The target was endoribonuclease YbeY from Cutibacterium acnes.

Target sequence: MIDITNESGSPSNEEGLVGLATFALDRLRIHPSSELSIILVDEETMEAYHEKFMGLPGPTDVLSFPMDEMRAPGDDEDPPSGLLGDIVLCPTVTARQAAENGRTPDGEAEYLLIHGLLHLLGHDHAEPGEKRVMFRLNDEIIAAWDDHREQTGQR

Starting minibinder sequence: MTDEERLEILKEKVKKKNATAKDYVIVARLYYRAGKLKELEAIKKQGFKEGNLSEKQRTFSLYLLDRLERRRQ

Binding was never measured, and all structures and outcomes described here are computational predictions.

In our computational screen, Phe60Ile was predicted to weaken binding. Phe60, in the binder's fourth helix, lay against target Phe65, Met67, Gly85 and Asp86. Isoleucine still touched Phe65 and Met67 but lost Gly85 and Asp86, suggesting that the shorter, branched side chain could not cover the same surface as the flat ring. The starting design remained the parent sequence.

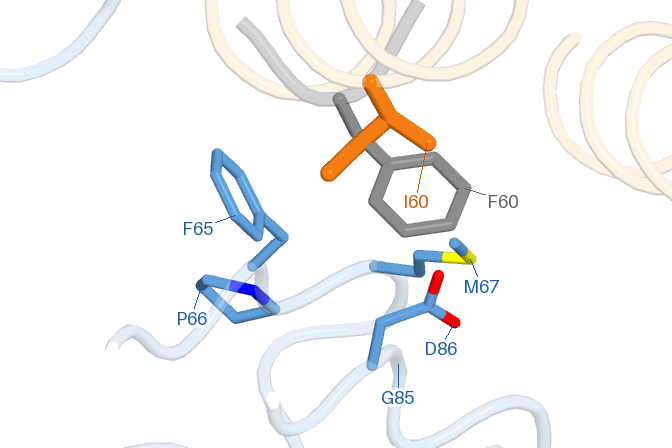
Phe60Ile near target Phe65, Pro66, Met67, Gly85 and Asp86, with the old side chain gray, the new one orange and target residues blue. The close-ups each come from a single predicted structure, whose polar contacts are dashed; the text follows the consensus of the predictions, so the two can differ.

Status of Phe60Leu: predicted affinity fell far below that of the parent sequence. No reliable binding arrangement emerged, so the new contacts could not be assessed. Leucine is also hydrophobic, which implied that shape mattered here as well as nonpolar character.

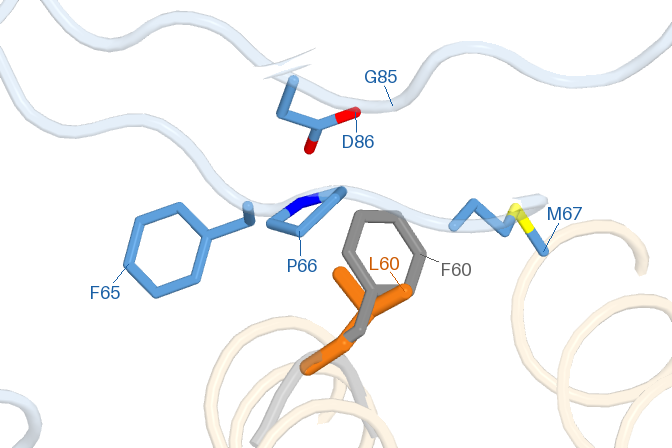
Phe60Leu with target Phe65, Pro66, Met67, Gly85 and Asp86.

Following Lys22Ser, the binder was predicted to bind more tightly. Lys22, in the second helix, had rested against target Asp68 and formed a salt bridge with it, whereas serine only grazed that residue. Binder Thr59 also lost contact with target Phe53, and binder Lys56 approached the like-charged target Arg71. These contacts did not explain the gain. The variant became the parent sequence.

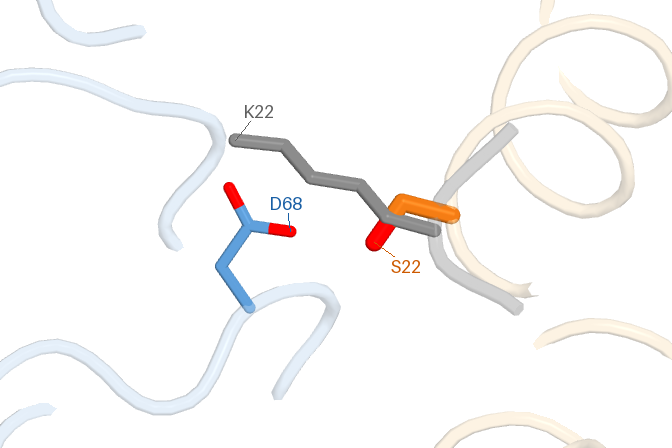
Lys22Ser with target Asp68.

In our computational screen, Arg67Pro was predicted to weaken binding greatly. Arg67, in the fourth helix, had formed salt bridges with target Glu7 and Asp86 and leaned on target Ile39 and Tyr49. The variant could not be placed with confidence. Proline removes the positive charge and disrupts helical hydrogen bonding, and either could have been responsible.

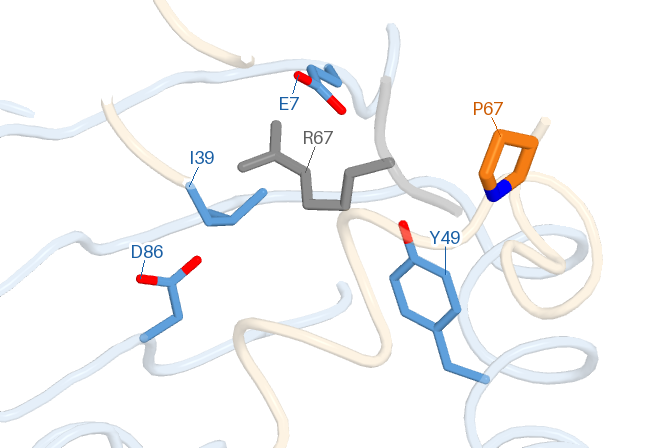
Arg67Pro, laid onto the earlier design's pose, with target Glu7, Ile39, Tyr49 and Asp86.

Status of Arg29Met + Tyr63Phe: predicted affinity dropped sharply. Arg29, in the second helix, had paired with target Glu35 and Asp86, hydrogen-bonded to Ser37 and touched Met67; methionine met only target Leu83. In the fourth helix, Phe63 kept the tyrosine's packing against target Tyr49, Phe53, Phe65, Asp86 and Val88 and added Ile39, but lacked the hydroxyl that bonded to Asp86. Both changes removed polar partners of that aspartate, a plausible cause, although their effects could not be separated.

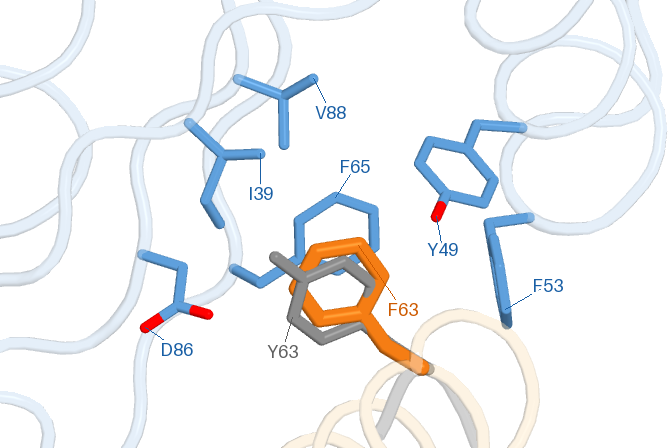
Tyr63Phe with target Ile39, Tyr49, Phe53, Phe65, Asp86 and Val88.

Following Gly47Ala, the binder was expected to bind much less tightly. Neither residue at this third-helix position made steady contact with the target, yet the binder shifted. Its Arg29 lost target Ser37 and Met67, its Ile26 also left Met67, and its Arg29 and Arg33 formed new salt bridges with target Asp3. The added methyl group may have disturbed packing between the binder's own helices.

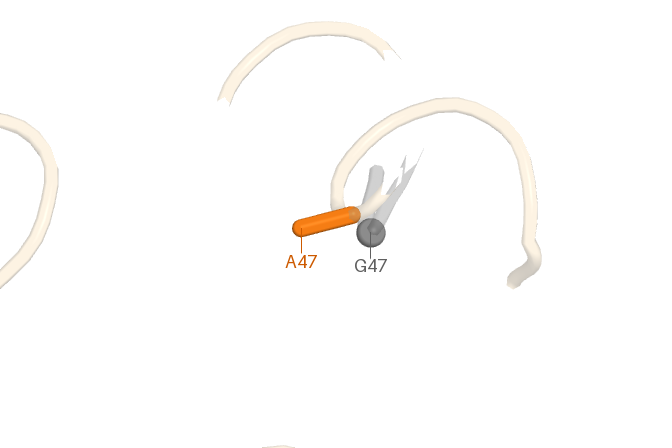
Gly47Ala, with the old binder laid onto the new pose and no target residue close enough to draw.

In our computational screen, Arg67Gln + Arg70Tyr was predicted to weaken binding severely, and no dependable complex was obtained. Both arginines, a turn apart in the fourth helix, had touched target Tyr49. Neutral glutamine cannot replace the salt bridges from Arg67 to target Glu7 and Asp86, but the tyrosine may also have contributed.

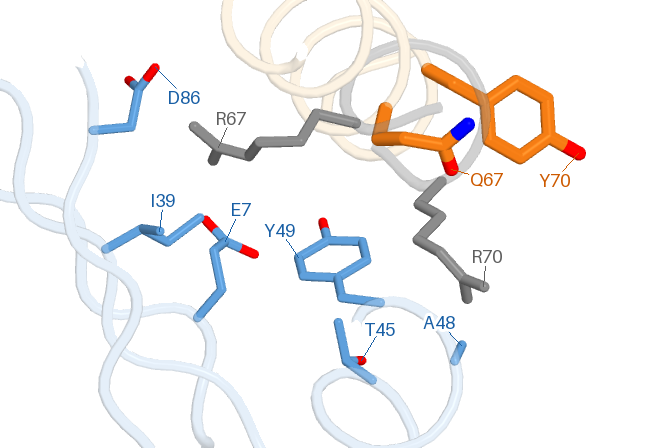
Arg67Gln + Arg70Tyr with target Glu7, Ile39, Thr45, Ala48, Tyr49 and Asp86.

Status of Phe60Lys: predicted affinity was greatly diminished, and the binder's placement was uncertain. Although target Asp86 offered a nearby negative charge, a flexible, charged chain was probably a poor substitute for the ring against target Phe65 and Met67.

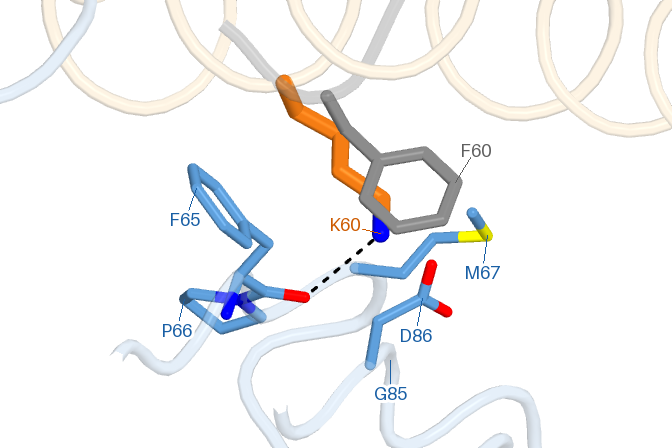
Phe60Lys with target Phe65, Pro66, Met67, Gly85 and Asp86.

Following Leu62Glu, the binder was predicted to hold the target more tightly. Leu62, in the fourth helix, had only brushed target Phe53, whereas glutamate packed against it. Binder Arg33 meanwhile lost its salt bridge to target Glu35. Glutamate may have suited this peripheral position by laying its methylene groups on the ring while leaving its charge in water. This variant, which retained Ser22, became the parent sequence.

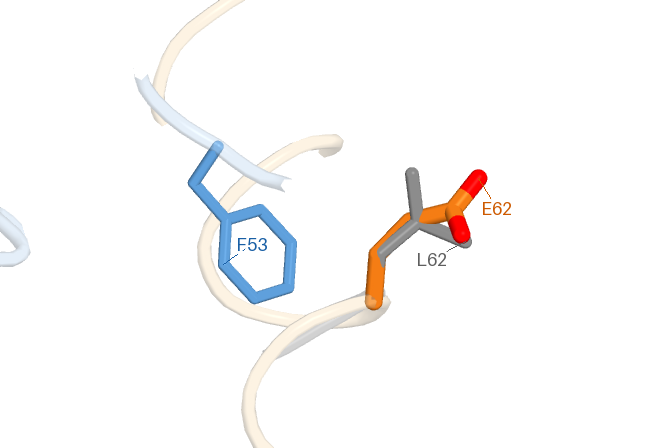
Leu62Glu with target Phe53.

In our computational screen, Tyr63His was predicted to weaken binding substantially. Histidine preserved the hydrogen bond to target Asp86 and the packing against Tyr49, Phe53 and Phe65, but no longer reached Val88. Binder Arg67 lost its salt bridge to target Asp86, while binder Arg29 gained one. The hydrogen bond alone therefore seemed insufficient, and the larger, less polar tyrosine ring probably filled the site better.

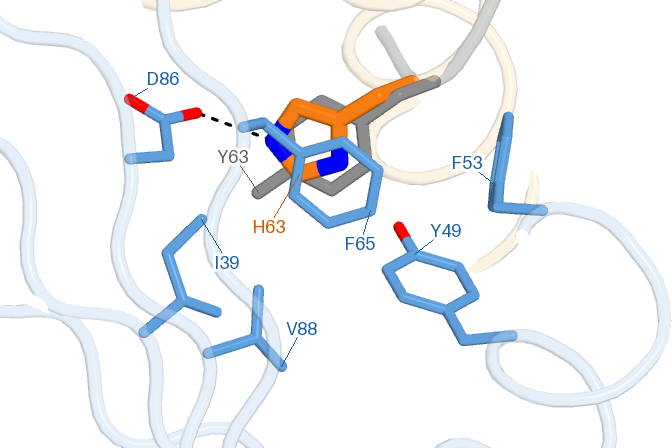
Tyr63His with target Ile39, Tyr49, Phe53, Phe65, Asp86 and Val88.

Status of Thr59Arg + Phe60Asn: predicted affinity was far lower than for the parent sequence. Thr59, in the fourth helix, had touched target Phe65; arginine instead lay against target Phe53 and Met54 and bonded to the Phe53 backbone. Asn60 bonded to the backbone of target Phe65 and Pro66 and kept Met67, but gave up the ring's other packing. The new hydrogen bonds apparently did not compensate, though neither change was tested alone.

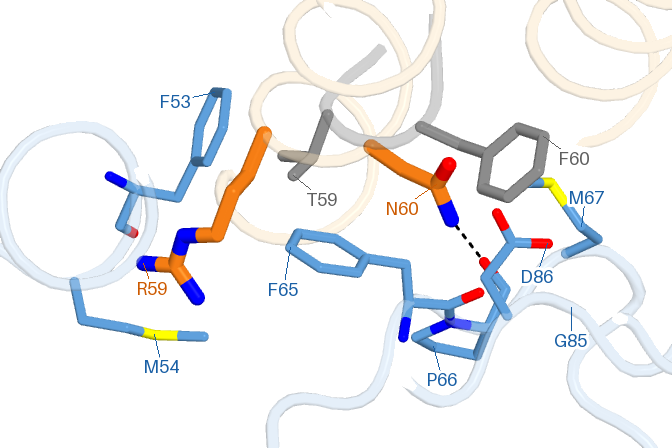
Thr59Arg + Phe60Asn with target Phe53, Met54, Phe65, Pro66, Met67, Gly85 and Asp86.

Following Ser61Val + Tyr63Ile, the binder was expected to bind far more weakly, and it had no well-defined position on the target. Ser61, in the fourth helix, had made no steady target contact. Losing the ring and hydroxyl of Tyr63 was the likelier cause, although the two β-branched replacements could also have destabilized the helix.

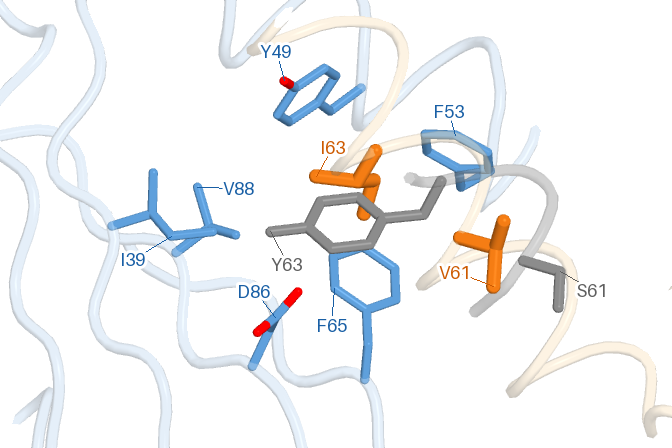
Ser61Val + Tyr63Ile with target Ile39, Tyr49, Phe53, Phe65, Asp86 and Val88.

In our computational screen, Phe60Ile + Asp66Glu was predicted to cause a large loss of binding. Ile60 touched target Pro66 and Met67 but lost Phe65, Gly85 and Asp86. Further along the fourth helix, Glu66 maintained the aspartate's salt bridge to target Lys52 and added contact with target Tyr49. Phe60Ile had been unfavorable alone in an earlier parent sequence, making it the more probable cause.

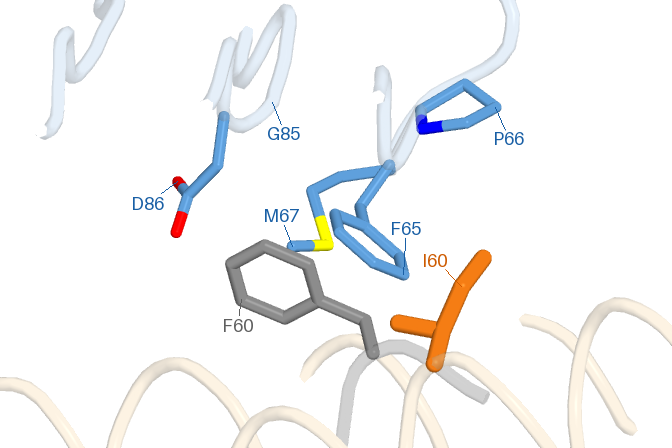
Phe60Ile with target Phe65, Pro66, Met67, Gly85 and Asp86.

Status of Lys56Ile + Tyr63Asp: predicted affinity declined steeply, with no trustworthy model of the complex. Lys56, early in the fourth helix, had rested on target Pro66 and Glu69. Aspartate at position 63 would remove the ring from a largely aromatic site and bring a negative charge near target Asp86. That mismatch could account for the result, but the role of Lys56Ile remained unresolved.

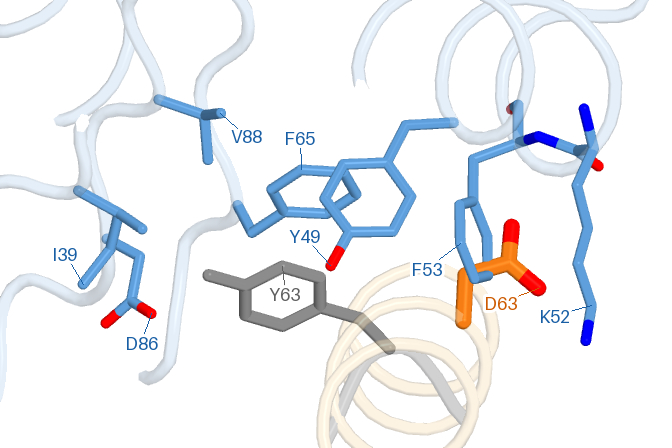
Tyr63Asp, laid onto the earlier design's pose, with target Ile39, Tyr49, Lys52, Phe53, Phe65, Asp86 and Val88.

Following Ser22Arg + Asp66Leu, the binder was predicted to bind more tightly. Ser22 had been hydrogen-bonded to target Asp68 in the parent sequence; arginine formed a salt bridge there and packed against both Asp68 and target Leu83. Leu66 exchanged the salt bridge to target Lys52 for packing against Tyr49, Lys52 and Phe53. Binder Thr59 regained target Phe53, and binder Arg70 touched and hydrogen-bonded to target Thr45. Broader packing at both sites plausibly helped, but neither change could be credited individually. Both joined Glu62 in the new parent sequence.

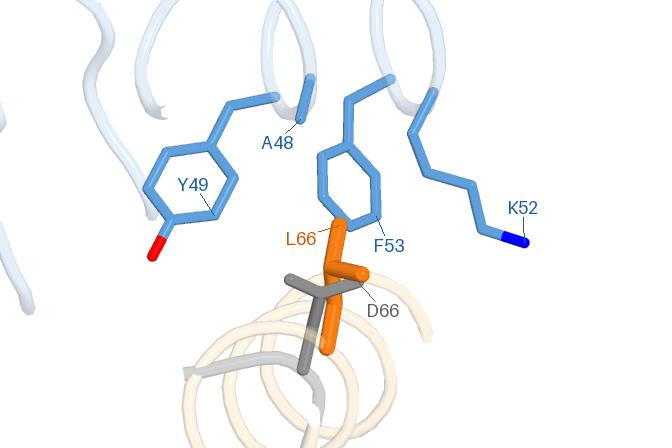
Asp66Leu with target Ala48, Tyr49, Lys52 and Phe53.

In our computational screen, Ile26Glu + Tyr31Phe was predicted to weaken binding. Both positions lay in the second helix. Ile26 had packed against target Leu83, whereas glutamate made only glancing contact with target Met67 and Leu83. Neither residue at position 31 steadily touched the target. Placing a charge on this nonpolar patch was the simpler explanation, though an effect on the binder's fold was not excluded.

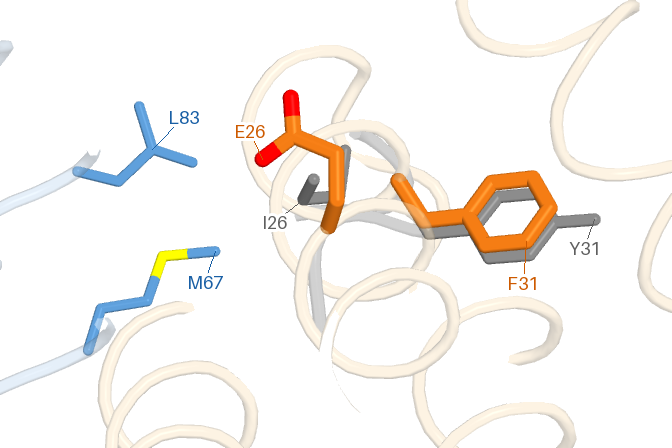
Ile26Glu + Tyr31Phe with target Met67 and Leu83.

Status of Arg29Lys + Ser61Leu: predicted affinity was below that of the parent sequence. Lys29 kept contact with target Met67 but traded the salt bridge to target Glu35 for one to Asp86 and a hydrogen bond to Ser37. Leu61, like serine, had no steady target contact. Binder Phe60 lost target Gly85, and binder Lys56 neared target Arg71. These small rearrangements did not clearly identify which change was responsible.

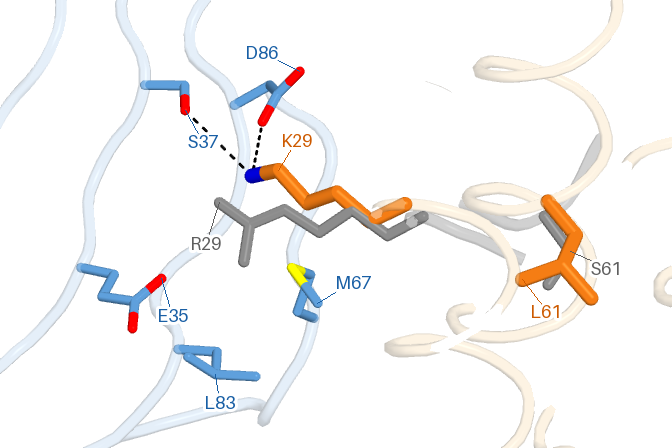
Arg29Lys + Ser61Leu with target Glu35, Ser37, Met67, Leu83 and Asp86.

The best design overall carried Lys22Arg + Leu62Glu + Asp66Leu relative to the start. It was predicted to bind far better than the starting design, through a confidently modelled interface.

Final sequence: MTDEERLEILKEKVKKKNATARDYVIVARLYYRAGKLKELEAIKKQGFKEGNLSEKQRTFSEYLLLRLERRRQ

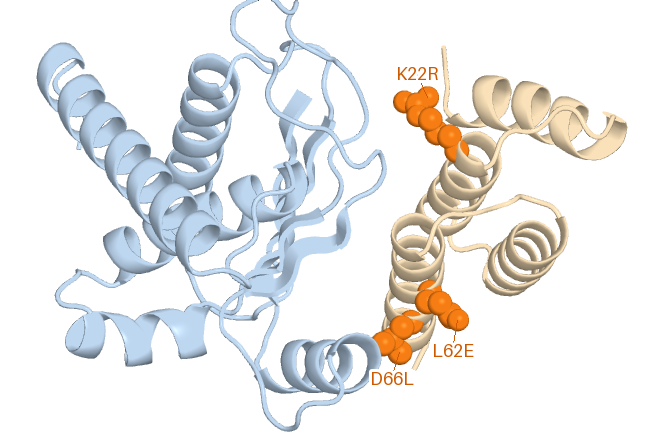
The whole final complex, with the target pale blue, the binder pale orange and side chains that differ from the start as orange spheres.

The predictions favored a fourth helix anchored by two aromatic residues: Phe60 against target Phe65, Met67, Gly85 and Asp86, and Tyr63 among target Tyr49, Phe53, Phe65 and Val88, with its hydroxyl bonded to Asp86. They also favored arginine at binder positions 29 and 67, facing target Glu35 and the Glu7 and Asp86 pair, respectively, and nonpolar Ile26 against target Leu83, although most of this evidence came from paired changes.

Predicted gains came at the margins, from Glu62 beside target Phe53 and from the combination of Arg22 at target Asp68 with Leu66 against target Tyr49, Lys52 and Phe53. The starting salt bridges from binder positions 22, 33 and 66 appeared dispensable. The models argued against replacing either aromatic anchor, removing the positive charges at positions 29 and 67, introducing proline into the fourth helix, or enlarging binder Gly47, even though it lay outside the interface.